Q: The target is an outer membrane protein chaperone: MKRHACWLIAAVLLSASAWAADMKIGFVDTDRILRESAPAQRAGKKLEKEFESRRQELQRLSAQGKNLQAQMDKPGVSENDRKAKERDLIRLNQDFQRMQRELNEDLNARRNEELAGIQERVNSAIQQIASGEKYDLILQEAAWRNPRIDITDKVLRLLSDK

The starting minibinder is: FFELYSRLLDAMEESLDEGATASEAAAILQELVDEAGSSPDAENMRQEHYNFFLIKRVDREGQ

The two are predicted to dock like this:
Amino acid sequence: MKRHACWLIAAVLLSASAWAADMKIGFVDTDRILRESAPAQRAGKKLEKEFESRRQELQRLSAQGKNLQAQMDKPGVSENDRKAKERDLIRLNQDFQRMQRELNEDLNARRNEELAGIQERVNSAIQQIASGEKYDLILQEAAWRNPRIDITDKVLRLLSDK
Amino acid sequence: FFELYSRLLDAMEESLDEGATASEAAAILQELVDEAGSSPDAENMRQEHYNFFLIKRVDREGQ
Repeated sequence: MKRHACWLIAAVLLSASAWAADMKIGFVDTDRILRESAPAQRAGKKLEKEFESRRQELQRLSAQGKNLQAQMDKPGVSENDRKAKERDLIRLNQDFQRMQRELNEDLNARRNEELAGIQERVNSAIQQIASGEKYDLILQEAAWRNPRIDITDKVLRLLSDK
Repeated sequence: FFELYSRLLDAMEESLDEGATASEAAAILQELVDEAGSSPDAENMRQEHYNFFLIKRVDREGQ
């Protein structure tokens, strides 16, 4: 009876020590996932294609404005020609600024939509890995980490499978 | 004004080619706006080029 009680106390103490020392911690480089993941790359290509023609139009209008300004500054240009180009430049500037504001508003809205979808998929992938491999904590920031606990590549591979 | 747009475009492309971080690119673009004189229109131009830097950086790293 006393020998069984000594063993029970020793087993409890050993179990407590093992639990205290066996916390499983992972690390995820979220910035790397948002740059390198398949969903992030697809979203980037989609947004670039979606805004390509509007961005090219702004670049064209900007080049046209520089041209008008250079023509106005040439020696020997008539006062009538300079005034006509100045009116054209004012109109061009108003059109450019309106298009620029609209593009920024639309791009910000579209980026936020795509980012929310990516973050949801990343969170789901992290939870799946954490549950399946029994992680107790997954960190997103550390001053230093051992590469052994870094699961970023595992998350990236899971996101590639869709 | 259109000179600032051209300078921001060139700075964005250079930052992409050099592999600049988002923080480094943001600082470069902000400095150009500060030199030209801050205005709502200049801020809109800065925002456009920063947003496309972020988008294009993802595409280039995916290659």

A: The structures and binding effects described here, however plausible, are computed predictions rather than measurements.

Q: How does swapping the binder's tyrosine 5 to isoleucine and phenylalanine 52 to tryptophan affect recognition of the target?

A: Predicted recognition suffers badly. In the starting design, Tyr5 in helix 1 rests against the target's Leu58, Gln59, Ser62 and Phe96, while Phe52 in helix 3 meets target Phe51, Arg55, Leu103 and Leu107. The candidate has no reliable placement, and neither swap can be blamed alone.

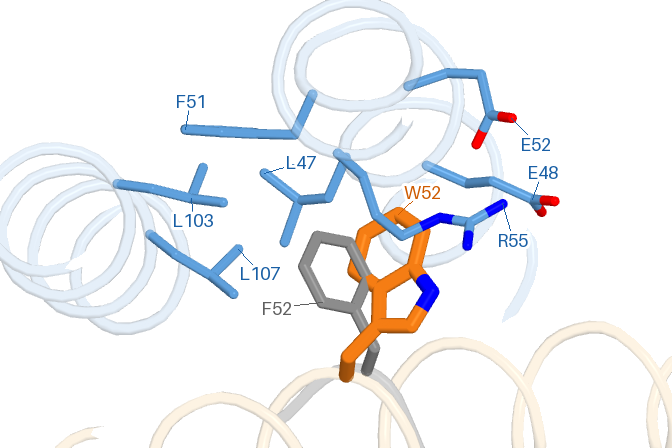
Phenylalanine 52 to tryptophan near target Phe51, Arg55 and Leu107, with the old side chain gray, the new one orange and target residues blue. In every panel, a dashed line is a polar contact in that particular model; only those that persist from model to model count as bonds in the text.

Q: Rank phenylalanine 2 to methionine plus tyrosine 5 to glutamate against the running best.

A: The running best, still the starting design, is predicted to bind far more strongly. Its Phe2 nestles among target Ser62, Gly65, Leu89, Leu92, Asn93 and Phe96. No dependable pose emerges, perhaps because two rings are lost and a charge arrives beside a largely nonpolar patch.

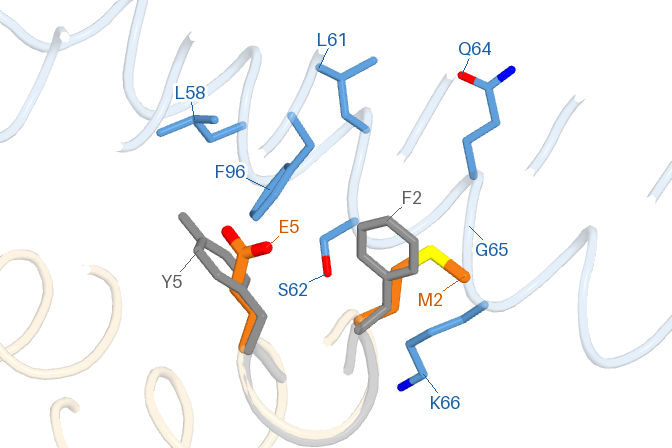
Phenylalanine 2 to methionine and tyrosine 5 to glutamate, overlaid on the earlier pose near target Leu58, Ser62 and Phe96.

Q: Is phenylalanine 2 to tyrosine with arginine 57 to valine worth synthesizing for tighter binding?

A: No, it is predicted to bind far worse, with no convincing pose. Removing binder Arg57 should ease repulsion from target Arg35, so the added hydroxyl at position 2 may fit poorly, though the pair leaves that unproven.

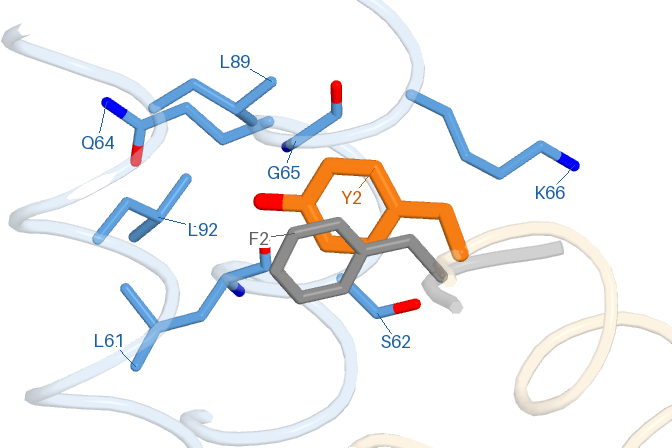
Phenylalanine 2 to tyrosine, overlaid on the earlier pose near target Gly65, Leu89 and Leu92.

Q: Sort tyrosine 5 to methionine into a bin: stronger binder, weaker binder or no change.

A: Much weaker, by prediction. This swap alone leaves the binder without a trustworthy placement. Methionine is hydrophobic, but its flexible chain apparently cannot replace a broad ring against target Leu58 and Phe96.

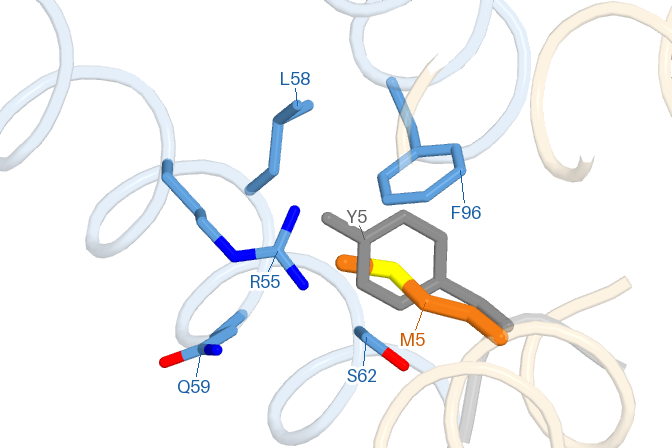
Tyrosine 5 to methionine beside target Leu58, Gln59, Ser62 and Phe96.

Q: Is aspartate 41 to histidine with isoleucine 55 to phenylalanine favourable or unfavourable for binding?

A: Strongly unfavourable, as modelled. Binder Asp41 hydrogen-bonds to target Gln97 and forms a salt bridge with Arg101, while binder Ile55 fits against target Gly44, Leu47, Glu48, Leu107 and Arg111. Losing the charge or crowding that hollow could hurt, but the new pose is too uncertain to tell.

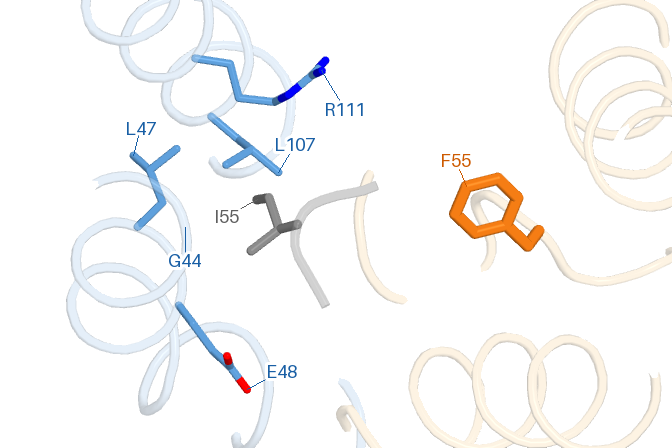
Isoleucine 55 to phenylalanine, overlaid on the earlier pose near target Gly44, Leu47 and Arg111.

Q: What do leucine 9 to glutamate and phenylalanine 52 to methionine do for recognition?

A: Predicted recognition improves, and this becomes the running best. Where binder Leu9 simply leaned on target Gln59, Glu9 hydrogen-bonds to it and forms a salt bridge with target Arg55. Binder Met52 keeps target Arg55 and Leu107, trading Phe51 and Leu103 for Glu48.

Elsewhere, binder Phe1, Asn51 and Lys56 lose, respectively, packing with target Phe96, a hydrogen bond to Arg111 and a salt bridge to Glu48. The new polar pairing may outweigh those losses, but neither swap is isolated.

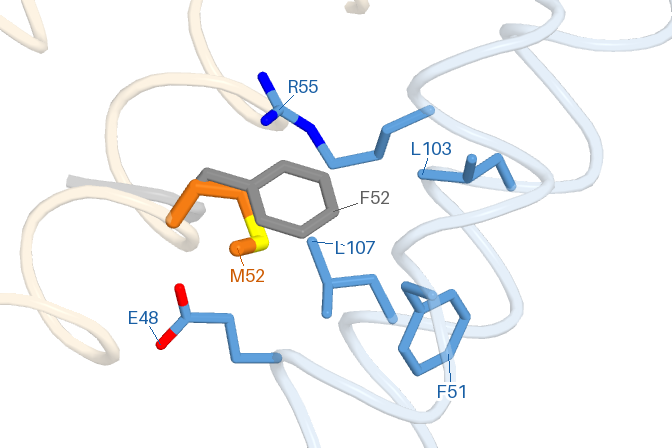
Phenylalanine 52 to methionine among target Glu48, Phe51, Arg55 and Leu107.

Q: Which binds more strongly, aspartate 59 to valine or the running best?

A: The candidate is predicted to be stronger and is carried forward. Binder Asp59 touched target Lys45 but sat near the negative Glu48. Valine lies against target Gly44 and Lys45, and binder Lys56 regains its salt bridge with target Glu48, although binder Ile55 leaves target Leu107. Relief of charge repulsion is a likely explanation.

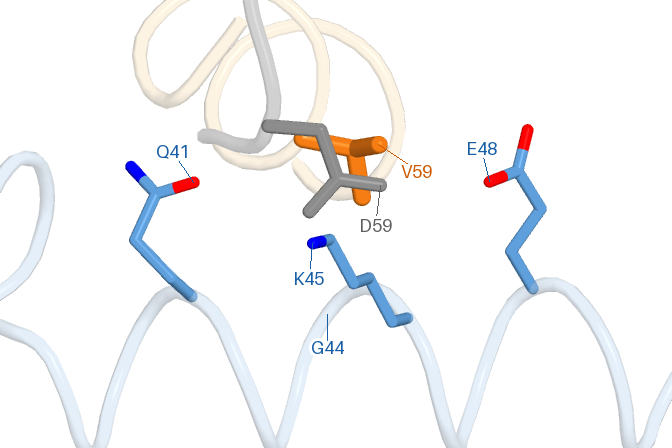
Aspartate 59 to valine beside target Gly44, Lys45 and Glu48.

Q: For tighter binding, should I make phenylalanine 2 to aspartate with glutamate 61 to phenylalanine?

A: No, expected binding is far worse, and no reliable complex emerges. Aspartate puts a charge where a ring met target Leu92 and Phe96, and replacing binder Glu61 removes a salt bridge to target Arg35. Either could contribute.

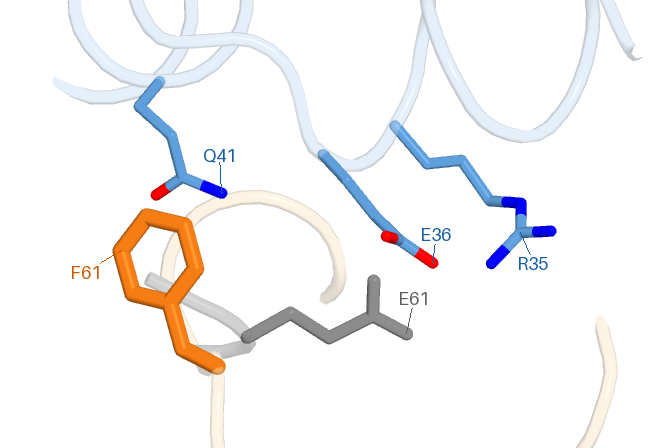
Glutamate 61 to phenylalanine, overlaid on the earlier pose near target Arg35, Glu36 and Gln41.

Q: Which bin fits phenylalanine 2 to threonine with valine 59 to tyrosine: stronger, weaker or unchanged?

A: Weaker, in the prediction. Binder Thr2 keeps the packing and backbone hydrogen bond with target Ser62 but no longer reaches Gly65, Lys66, Leu92, Asn93 or Phe96. Binder Tyr59 retains target Lys45 but loses Gly44, and binder Lys56 approaches the similarly charged target Arg55. Reduced packing plausibly explains the decline.

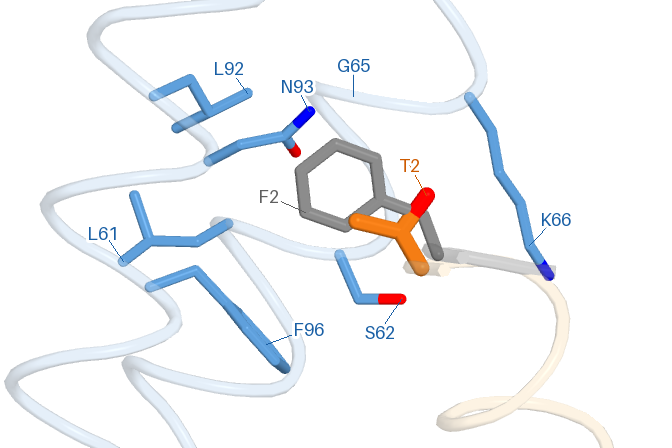
Phenylalanine 2 to threonine near target Ser62, Leu92 and Phe96.

Q: State whether asparagine 51 to valine with methionine 52 to glutamine is favourable or unfavourable.

A: Highly unfavourable for computed binding. Binder Asn51 hydrogen-bonded to target Asn108 and lay against Leu107 and Arg111, while binder Met52 covered target Arg55 and Leu107. Neither replacement holds a consistent contact, and binder Ile55 loses target Glu48, suggesting that this stretch of helix 3 loosens.

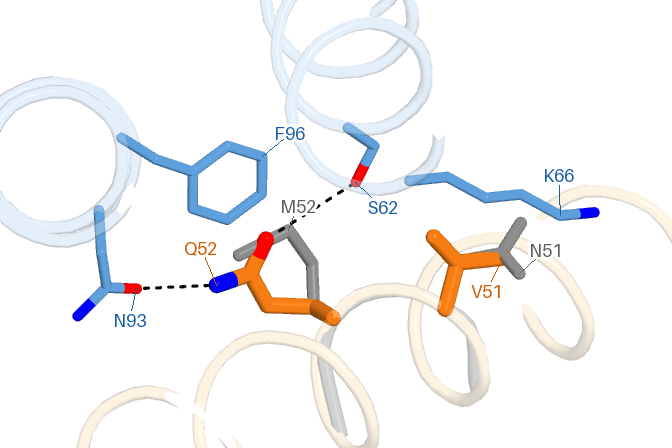
Asparagine 51 to valine and methionine 52 to glutamine, with the old binder overlaid on the new pose and target Ser62, Lys66, Asn93 and Phe96 drawn.

Q: How does recognition respond to methionine 12 to tyrosine with glutamate 48 to aspartate?

A: It is predicted to suffer greatly, leaving the pose unresolved. Binder Met12 only grazes target Arg55, but binder Glu48 forms a salt bridge with that arginine, hydrogen-bonds to target Gln100 and touches Leu103. The shorter aspartate may not reach these partners, though the bulky tyrosine could also interfere.

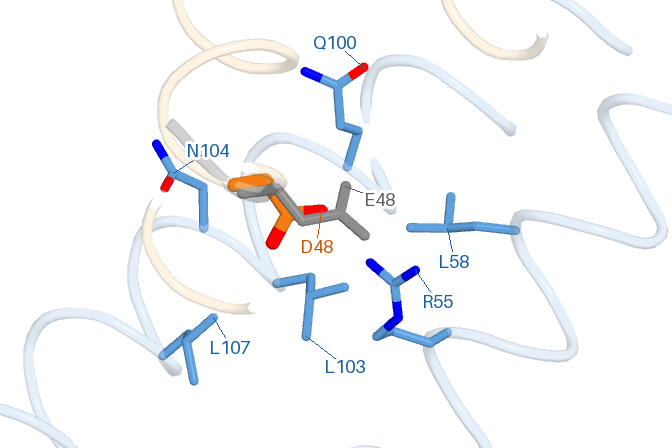
Glutamate 48 to aspartate near target Arg55, Gln100, Leu103 and Asn104.

Q: How does phenylalanine 1 to methionine with aspartate 41 to glutamate rank against the running best?

A: The candidate appears stronger in the prediction and becomes the running best. At the binder's tip, Phe1 was touching only target Gln97, whereas Met1 also reaches Asn93 and Phe96. Binder Glu41 stays against target Gln97 but lacks the salt bridge to Arg101. Broader packing may be the benefit, although the swaps cannot be credited separately.

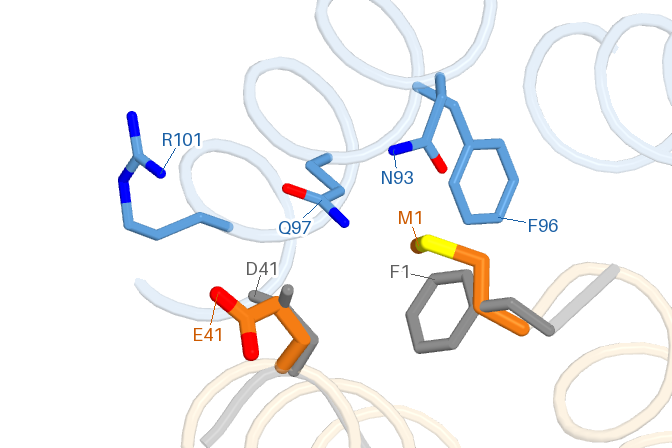
Phenylalanine 1 to methionine and aspartate 41 to glutamate near target Asn93, Phe96, Gln97 and Arg101.

Q: Is glutamate 61 to tyrosine worth synthesizing if I want tighter binding?

A: Probably not; predicted binding is about the same, so Glu61 stays. The binder's glutamate attracts target Arg35 but lies near the negative Glu36. Tyrosine gives up both interactions and rests on Glu36, while binder Met45 gains contact with target Phe96. The gains and losses may cancel.

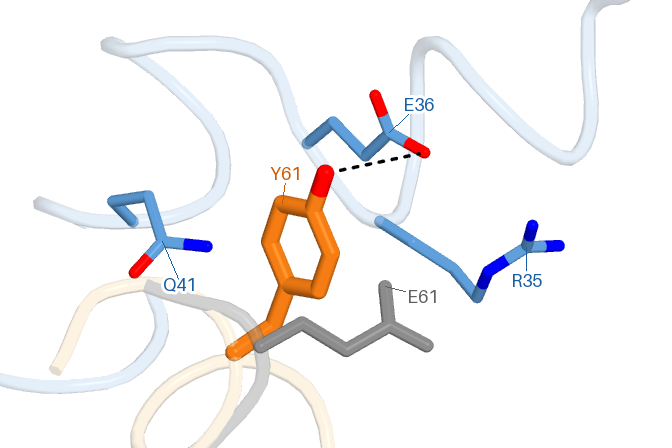
Glutamate 61 to tyrosine beside target Arg35, Glu36 and Gln41.

Q: Would you class isoleucine 55 to lysine as stronger, weaker or unchanged?

A: Far weaker, as computed, with no credible placement. Binder Ile55 sits against target Gly44, Leu47, Glu48 and Arg111. Lysine would probably bury a positive charge near that arginine, in a space better suited to a compact hydrophobic side chain.

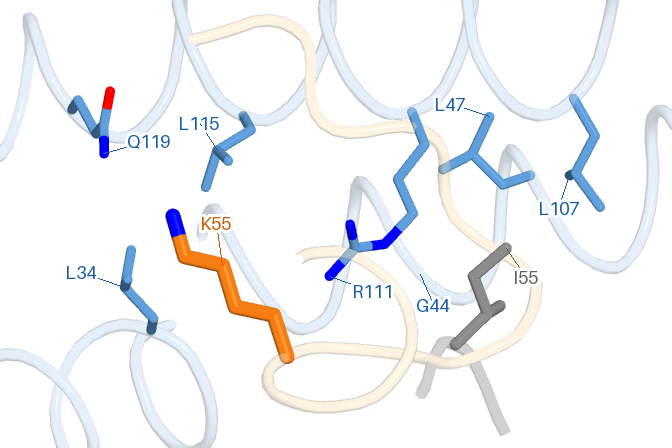
Isoleucine 55 to lysine, overlaid on the earlier pose near target Gly44, Leu47 and Arg111.

Q: Does glutamate 9 to methionine with valine 58 to glutamate favour or disfavour binding?

A: It heavily disfavours predicted binding, and the pose is uncertain. Methionine cannot reproduce binder Glu9's polar bonds to target Arg55 and Gln59. Binder Val58 tucks against target Arg35, Ala40 and Gln41, where a longer, charged chain may fit poorly despite the nearby arginine.

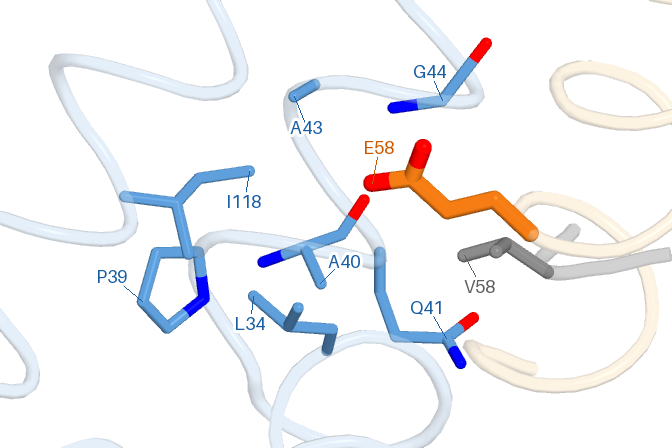
Valine 58 to glutamate, overlaid on the earlier pose near target Leu34, Ala40 and Gln41.

Q: What happens to recognition with leucine 54 to tryptophan and isoleucine 55 to tyrosine?

A: Modelled recognition falls sharply, with no dependable arrangement. Binder Leu54 and Ile55 both touch target Arg111, and Ile55 also lies close against Gly44 and Leu47. Two large rings may hold the helices apart.

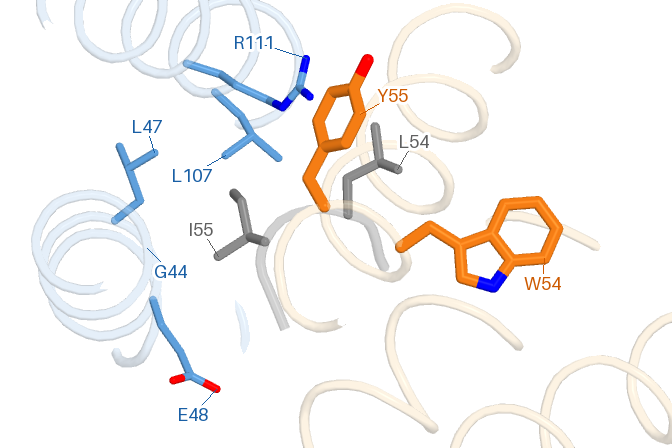
Leucine 54 to tryptophan and isoleucine 55 to tyrosine, overlaid on the earlier pose near target Gly44, Leu47 and Arg111.

Q: Rank tyrosine 5 to isoleucine, on its own, against the running best.

A: The running best is expected to bind far more strongly. Binder Ile5 keeps target Phe96 but loses Leu58. Binder Glu48 also loses its hydrogen bond to target Gln100, and added packing on target Asn104 and Leu107 apparently cannot compensate. As with methionine here, hydrophobicity seems insufficient without tyrosine's shape and reach.

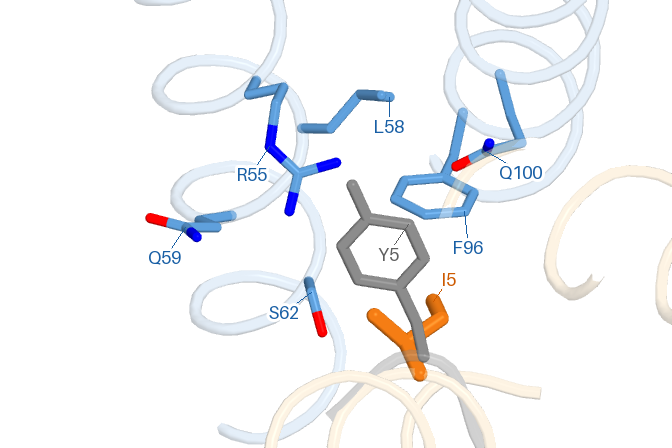
Tyrosine 5 to isoleucine near target Leu58, Phe96 and Gln100.

Q: Which design comes out best overall?

A: The one carrying Met1, Glu9, Glu41, Met52 and Val59. It is predicted to bind far better than the start, with a confidently modelled interface.

Its sequence is: MFELYSRLEDAMEESLDEGATASEAAAILQELVDEAGSSPEAENMRQEHYNMFLIKRVVREGQ

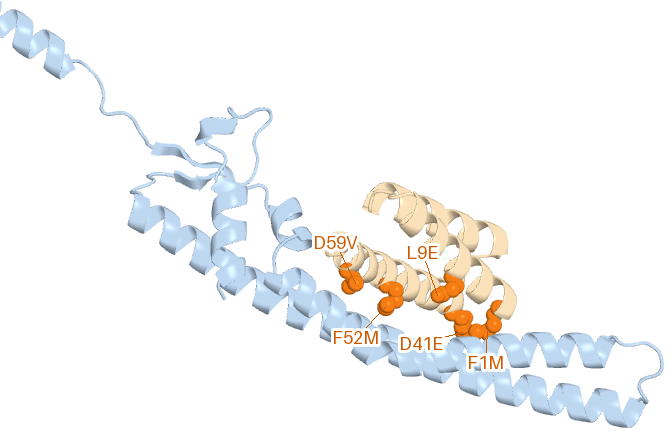
The whole final complex, with the target pale blue, the binder pale orange and side chains that differ from the start as orange spheres.

Q: What does this target want from a binder?

A: The predictions favour aromatic Phe2 and Tyr5 on helix 1, covering the target patch around Leu58, Leu92 and Phe96, with Met1 alongside. The evidence is firmest for Tyr5, since Phe2 changes only alongside other swaps. In the middle, they favour binder Glu9 and Glu48 pairing with target Arg55, and binder Asn51 hydrogen-bonding to target Asn108, though these too rest on paired swaps.

Along helix 3, they favour modest hydrophobic side chains: Met52 against target Leu107, and binder Ile55, Val58 and Val59 along the target stretch from Ala40 to Glu48. Binder position 61 accepts either glutamate or tyrosine.

The predictions argue against replacing the ring at 5 with an aliphatic chain, placing lysine at 55, or leaving an acid at 59 beside target Glu48. More tentatively, they discourage shrinking positions 2 or 48, charging 58, and crowding 54 and 55 with large rings.